Mutating a nanobody against a bacterial PAS domain S-box protein

A helix lysine stands out at this site on the target, a bacterial PAS domain S-box protein: in the starting model, the nanobody meets both its backbone and its charged side chain. All structures and binding effects here come from computed predictions, not bench measurements.

Target: MSADEIKSSENGKENTMEREELFSATFEQAAVGIAHMAPDGQWLRVNRKLCDIVGYSRDELIKLTFQDITFPADLETDLEYVRQMLADEIKTYSMEKRYIRKDKSIVWINLTVSLVRKHSGEPEYFISVVEDIMGHKQAEAALRETQRQLTLLIANLPGVVYRCRWKLGTHP

Starting nanobody: EVQLVESGGGLVQTGDSLRLSCAASGSILGANNVAWFRQAPGKQRELVARVFSGGSTVYADFAKVRFTISRDTAKQTVYLQMSSLRPEDTAVYYCAVIVNWRQYWGQGTQVTVSS

Backbone model:
């Protein structure tokens, strides 16, 4: 075995270890929740952000399943997507749904899921990406309430139509 | 279609042991994710123990030492062995199973521990 072959083998091993360390840091420190989940629902890995979103420690969360933390009314849609993925009808899905935090408060999240298969074609694990969208939901609700209030204000005006620009809100 | 039946509950004294059983229609308890939950009066339902399809088990902190979950594949039955029972263990105990990603619940069995 030449010295070049020995050095190439050593460099390959070091590059593999560097990739594993980068993956671990990226996984753990990502700004979104990330999980790996076995086909039977077991959480194989969860990152820090997912734990923060749902308010469970890592040790607590791995004892649960996504069925335990999914708001009941949202579970059926998620399960139908999972069935389609397992049947190889779709490769990925996204949906908004609600998680129930440890303190029982509700959090809106955007869930994106893909399925990793072995070379044999058998399912190996799901990858779940979880984004907290409470800020977005709250902004939407505030806008909708403002629009409703404007509609009610307009409906209660005397029967006069104003032809004025963006100064309509200053008219009593 | 999936029916779960818990049994083995009852009234016992502090320090006693009980074994709860969960049986199901069909052959679903031998290989699926099965859990015991409990709900005390005025409290939220909480996980007690779980056995995953691969055979690994997890326990709530209060159950780690005193409770054991086990599966009998031949009988298609899952058990919860509870020992050194305390009044705070008083609750309705529920069996739950995940089949095709859906979670099904039994009706529960009452465990009452007197002082």
């Amino acid at each position: 075995m030449s010295a070049d072959e020995i050095k190439s083998s050593e460099n390959g091993k070091e590059n593999t270890m560097e990739r594993e360390e980068l993956f671990s840091a990226t996984f753990e420190q990502a700004a979104v929740g990330i999980a790996h989940m076995a086909p039977d629902g077991q959480w194989l890995r969860v990152n820090r952000k997912l734990c923060d979103i749902v308010g469970y420690s890592r040790d607590e969360l791995i004892k649960l399943t996504f069925q335990d933390i999914t708001f009941p009314a949202d579970l059926e849609t998620d399960l139908e997507y999972v069935r389609q993925m397992l049947a190889d009808e779709i490769k990925t899905y996204s949906m908004e749904k609600r998680y129930i935090r440890k303190d029982k408060s509700i959090v809106w999240i955007n869930l994106t899921v893909s399925l990793v298969r072995k070379h044999s074609g058998e399912p190996e694990y799901f990858i779940s990406v979880v984004e907290d969208i409470m800020g977005h939901k709250q902004a939407e609700a505030a806008l909708r309430e403002t629009q409703r209030q404007l509609t009610l204000l307009i409906a209660n005006l005397p029967g006069v139509v104003y032809r004025c620009r963006w100064k309509l809100g200053t008219h009593p | 279609e999936v029916q779960l039946v818990e049994s083995g509950g009852g009234l016992v004294q502090t320090g006693d042991s009980l074994r709860l059983s969960c049986a199901a229609s069909g052959s679903i308890l031998g290989a699926n994710n099965v859990a015991w939950f409990r709900q005390a009066p005025g409290k939220q339902r909480e996980l007690v123990a779980r056995v995953f399809s691969g055979g690994s088990t997890v326990y709530a902190d209060f159950a780690k030492v005193r409770f054991t979950i086990s599966r009998d594949t031949a009988k298609q039955t899952v058990y919860l062995q509870m020992s050194s029972l305390r009044p705070e263990d008083t609750a309705v105990y529920y069996c739950a199973v995940i089949v095709n990603w859906r979670q099904y619940w039994g009706q529960g069995t009452q465990v009452t521990v007197s002082s």

Numbering is sequential along each chain, without antibody conventions. That lysine is the target's Lys63. Nearby lie its Asp40 loop, Asp68 and a hydrophobic patch around Phe66. Every mutation is in the binder, and is made on and compared with the template, the best design so far.

Step 1. If L29S is introduced, the predicted verdict is improvement. Neither leucine nor serine at this CDR1 position keeps a steady target contact, so the effect is presumably indirect. Binder Phe52 gains contact with target Gly41 and Thr65, and binder Gly54 gains a backbone hydrogen bond to target Asp40, though binder Ser53 stops resting against it. L29S enters the template.

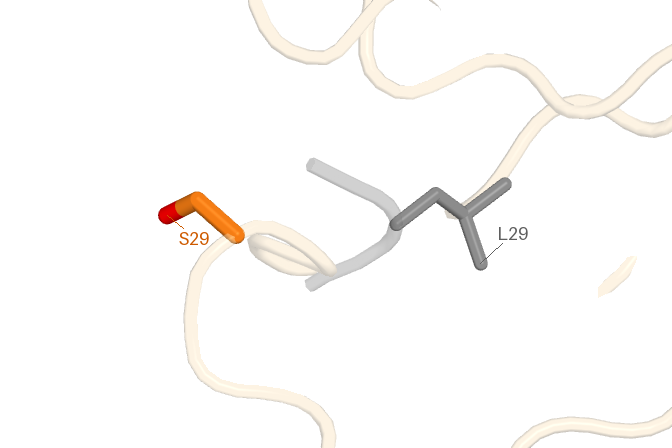
L29S, with the old side chain gray and the new one orange; target residues, blue in close-ups, are too distant to appear. Here and below, any dashes link polar atoms that lie close in one sampled model; the discussion ignores those that don't recur across predictions.

Step 2. Predicted binding with F52Q worsens sharply. In CDR2, Phe52 lies across target Asp40, Gly41, Gln42 and Thr65, and with glutamine the complex cannot be modelled reliably. A flexible, polar side chain is probably a poor substitute for that flat ring. Phe52 stays.

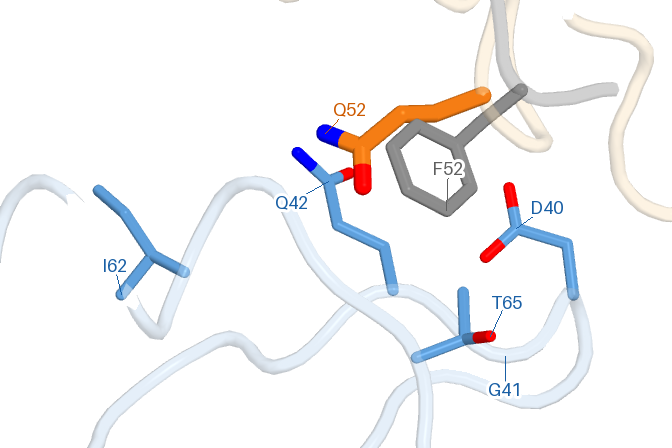
F52Q beside target Asp40, Gly41, Gln42 and Thr65.

Step 3. With R50Q, computed affinity falls steeply. Arg50, also in CDR2, hydrogen-bonds to the backbone of target Lys63, leans on Thr65 and forms a salt bridge with Asp68. Glutamine is shorter and neutral, so it cannot make that bridge, and the variant's placement is uncertain. The template is unchanged.

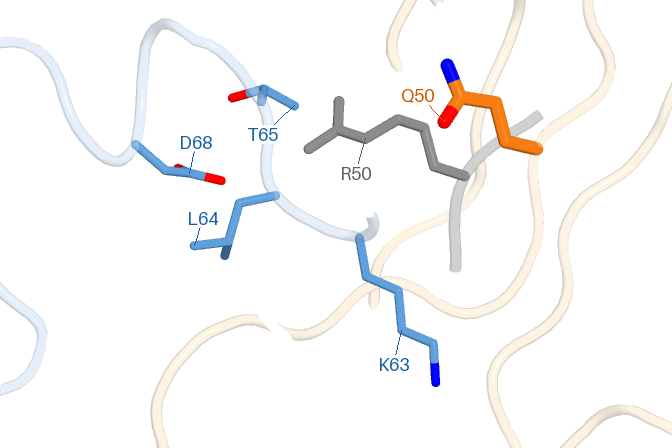
R50Q near target Lys63, Thr65 and Asp68.

Step 4. Under W101L, predicted affinity goes down. Trp101 in CDR3 covers target Met37, Pro39, Asp40, Gly41, Phe66, Val82, Leu86 and Phe126. Leucine retains only Met37, Phe66 and Val82, plus the backbone hydrogen bond to Gln67, and seems too small for the patch. Binder Ala31 picks up target Pro39 and Asp40, but the contacts gained in step 1 disappear. Tryptophan is kept.

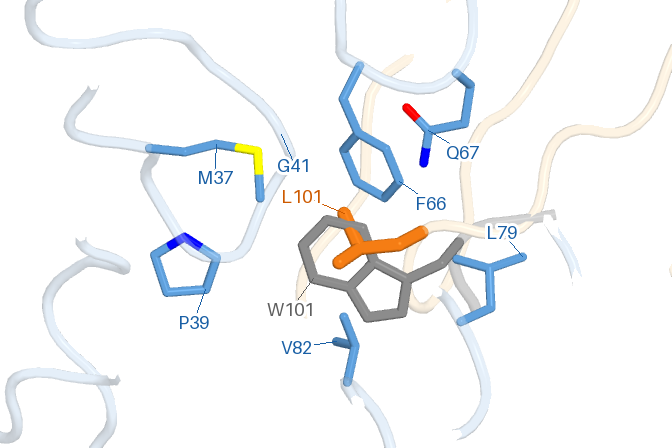
W101L among target Met37, Pro39, Phe66 and Val82.

Step 5. The V58D variant looks like a far worse binder than the template in the prediction. Val58 in CDR2 rests against target Lys63. Aspartate might seem a natural partner for that lysine, but the nanobody docks differently and Asp58 pairs with target Lys104 instead. Valine remains.

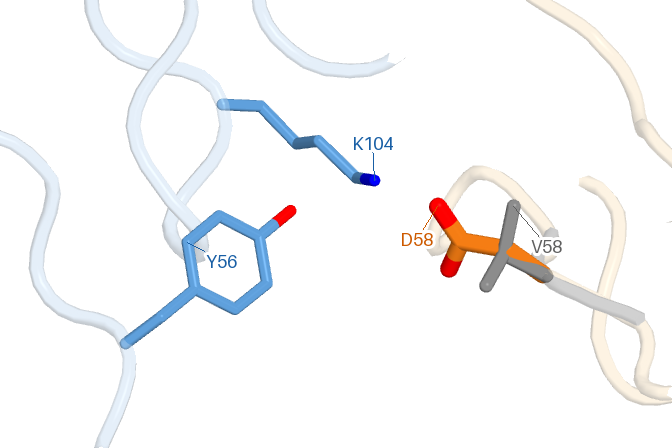
V58D with target Tyr56 and Lys104.

Step 6. The G54S variant's modelled engagement with the target intensifies. This CDR2 position keeps its backbone hydrogen bond to target Asp40, and serine adds a bond from its side chain. A small hydroxyl donor suits an exposed carboxylate, which plausibly explains the gain. The template becomes L29S/G54S.

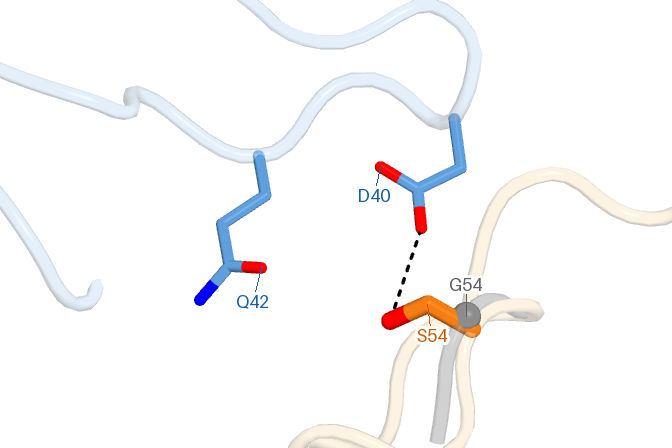
G54S beside target Asp40 and Gln42.

Step 7. If V58D is introduced on this newer template, the predicted verdict is severe impairment. The valine contact with target Lys63 gives way to no dependable arrangement at all. Perhaps this spot meets the lysine's hydrocarbon stem, where a charge would be unwelcome. The mutation is dropped.

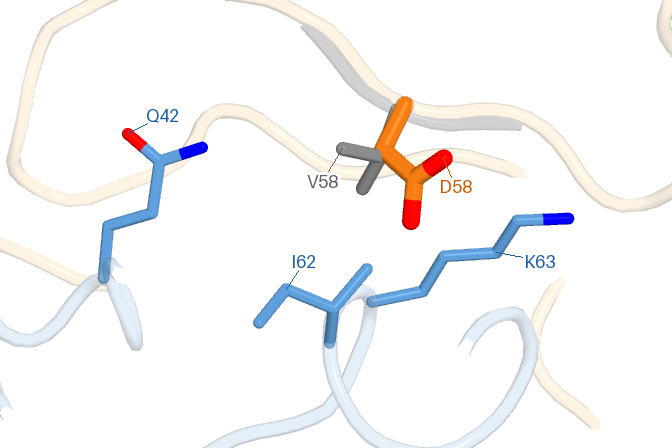
V58D near target Gln42, Ile62 and Lys63.

Step 8. Binding with F52T is predicted to worsen greatly, and the model finds no convincing placement. Threonine is probably too short to span the target's Asp40 loop and Thr65. Together with F52Q, this points to a need for a broad nonpolar surface, so Phe52 stays.

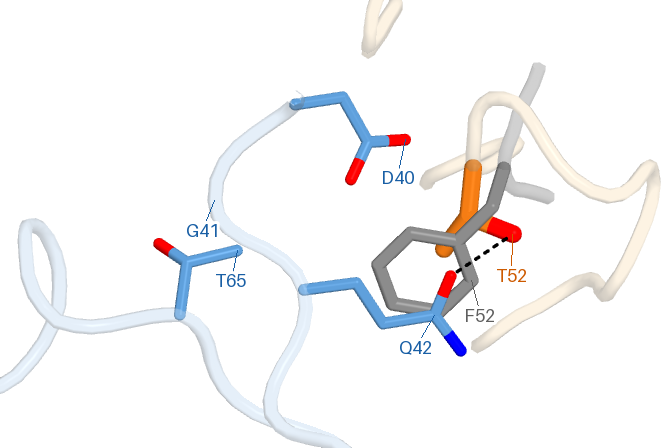
F52T against target Asp40, Gly41, Gln42 and Thr65.

Step 9. With R50S, predicted affinity falls. Arginine's links to target Lys63, Thr65 and Asp68 are gone, and the nanobody settles in another orientation with Ser50 against target Pro72. The long side chain seems to help fix how the binder sits, and it is retained.

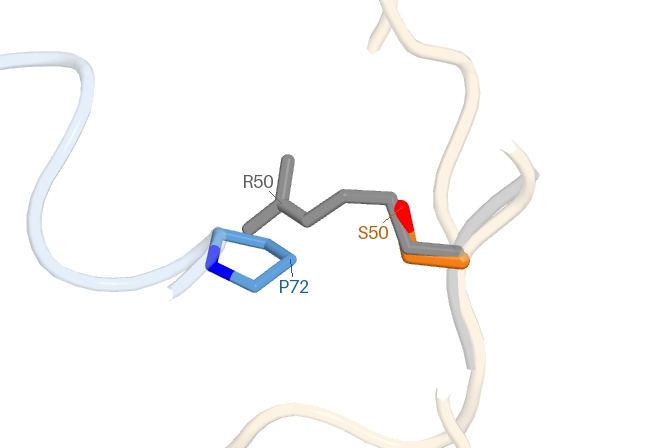
R50S with target Pro72.

Step 10. Under R50K, computed affinity goes down sharply. Lysine preserves the salt bridge to target Asp68 but loses the Lys63 backbone bond and the Thr65 contact. Binder Leu47, Tyr59 and Ile98 also let go of target Leu64, Lys63 and Thr65, respectively. Charge alone appears insufficient; arginine's broad guanidinium can serve several partners at once. Arg50 stays.

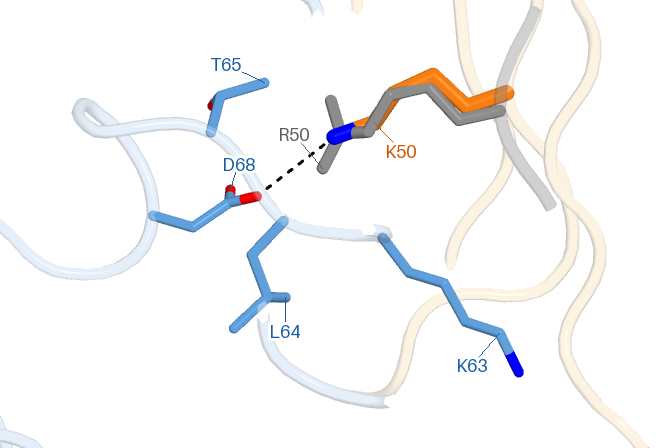
R50K near target Lys63, Leu64, Thr65 and Asp68.

Step 11. The N32D variant is predicted to be a much worse binder than the template. Asn32 in CDR1 touches target Asp40, whereas aspartate holds no steady contact, plausibly because the like charges repel. Binder Ser53 gains hydrogen bonds to Asp40, but binder Phe52 loses target Asp40, Gly41 and Thr65. Asparagine is kept.

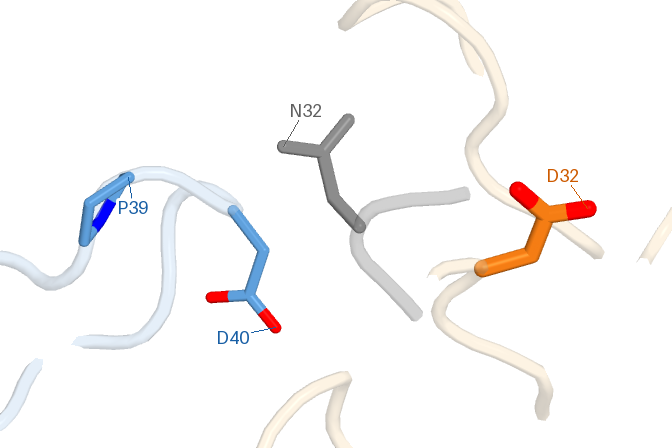
N32D beside target Pro39 and Asp40.

Step 12. The S53V variant's predicted engagement fades markedly. Ser53 in CDR2 only grazes target Asp40, while valine presses against it and makes a backbone hydrogen bond. The neighbors seem to pay for this: binder Ser54 loses its backbone bond to target Asp40, binder Ser56 its bond to target Gln42, and binder Phe52 its contact with target Thr65. Ser53 remains.

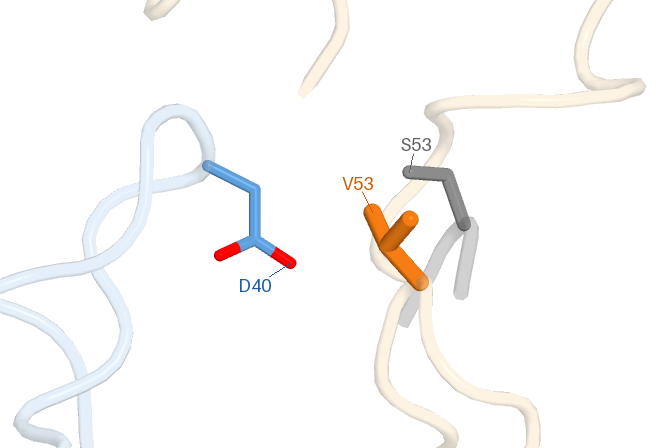
S53V next to target Asp40.

Step 13. If S54I is introduced, the computed verdict is heavy impairment. Serine's hydrogen bonds to target Asp40 vanish, and isoleucine merely brushes Asp40 and Gln42, although binder Ser53 gains a backbone bond to Asp40. Since glycine also made the backbone bond, bulk is probably a problem alongside the missing hydroxyl. Ser54 stays.

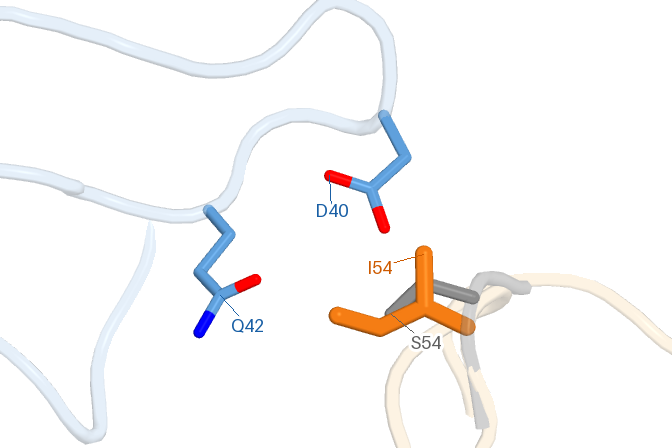
S54I beside target Asp40 and Gln42.

Step 14. Modelled binding with V58S worsens. Serine still touches target Lys63, and the only lost contact is a distant one, between binder Trp101 and target Asp40. The contacts explain little, though a preference for a nonpolar side chain would fit both this result and the larger losses with aspartate. Valine is retained.

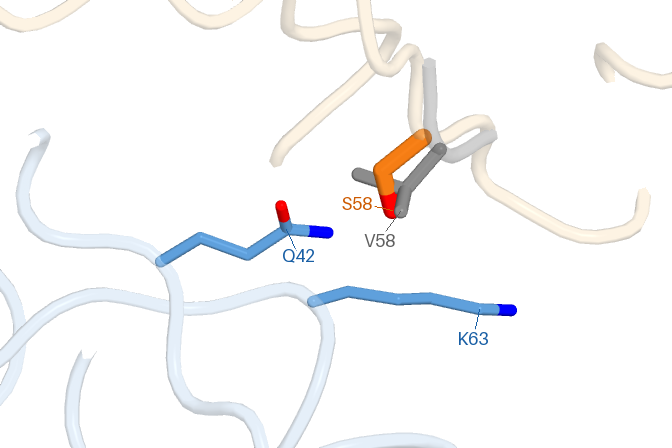
V58S near target Gln42 and Lys63.

Step 15. With N33S, predicted affinity rises. Asn33 in CDR1 only skims target Asp40 and Thr65, and serine makes no lasting contact. Meanwhile, Gln103 in the binder's CDR3 comes to rest on target Gln67 and hydrogen-bonds to Asp68. The smaller side chain may give CDR3 room to settle. N33S joins the template.

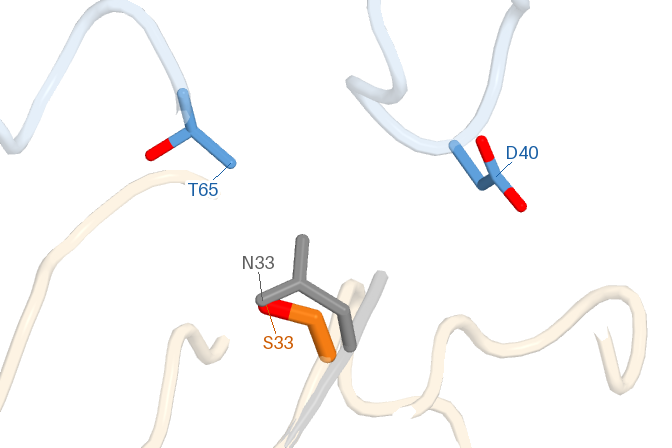
N33S near target Asp40 and Thr65.

Step 16. Under R50T, expected affinity goes down a long way, and no trustworthy complex emerges. Threonine has neither the reach nor the charge to tie target Lys63, Thr65 and Asp68 together, which fits the other substitutions here. The template keeps Arg50.

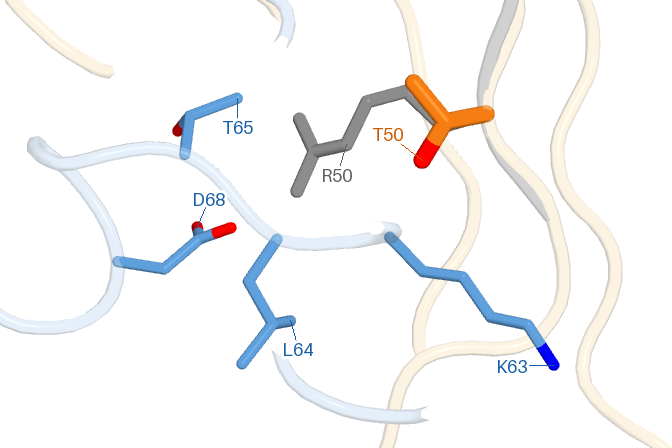
R50T with target Lys63, Thr65 and Asp68.

Step 17. The R102I variant looks neither better nor worse than the template in the prediction. Arg102 in CDR3 forms a salt bridge with target Glu76 and lies against Leu79, while isoleucine only just reaches Leu79. The bridge apparently adds little, perhaps because water competes for it. The template is unchanged.

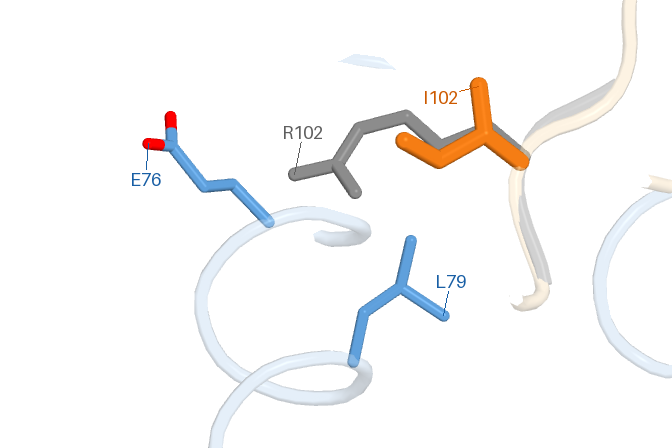
R102I beside target Glu76 and Leu79.

The best design overall is L29S/N33S/G54S, predicted to bind far better than the starting nanobody, with a confidently modelled interface.

Final sequence: EVQLVESGGGLVQTGDSLRLSCAASGSISGANSVAWFRQAPGKQRELVARVFSSGSTVYADFAKVRFTISRDTAKQTVYLQMSSLRPEDTAVYYCAVIVNWRQYWGQGTQVTVSS

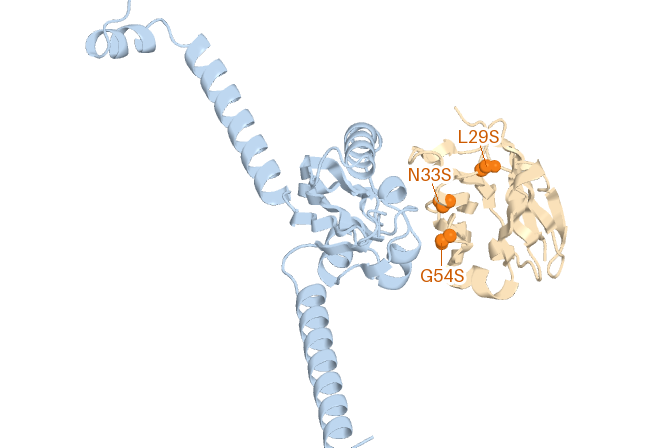
The final complex, with the target pale blue, the binder pale orange and the mutated side chains as orange spheres.

For this target, the predictions favor a binder with arginine at 50 to link the target's Lys63 backbone, Thr65 and Asp68, phenylalanine at 52 to cover its Asp40 loop, and tryptophan at 101 to fill its hydrophobic patch. They also favor a small hydrogen-bond donor at binder position 54 and a nonpolar valine at 58. Serine is preferred at 29 and 33, apparently for indirect reasons, while 102 tolerates losing its charge. They argue against aspartate at 32 or 58, branched hydrophobic side chains at 53 or 54, and smaller replacements at 50, 52 or 101, even one that keeps the charge.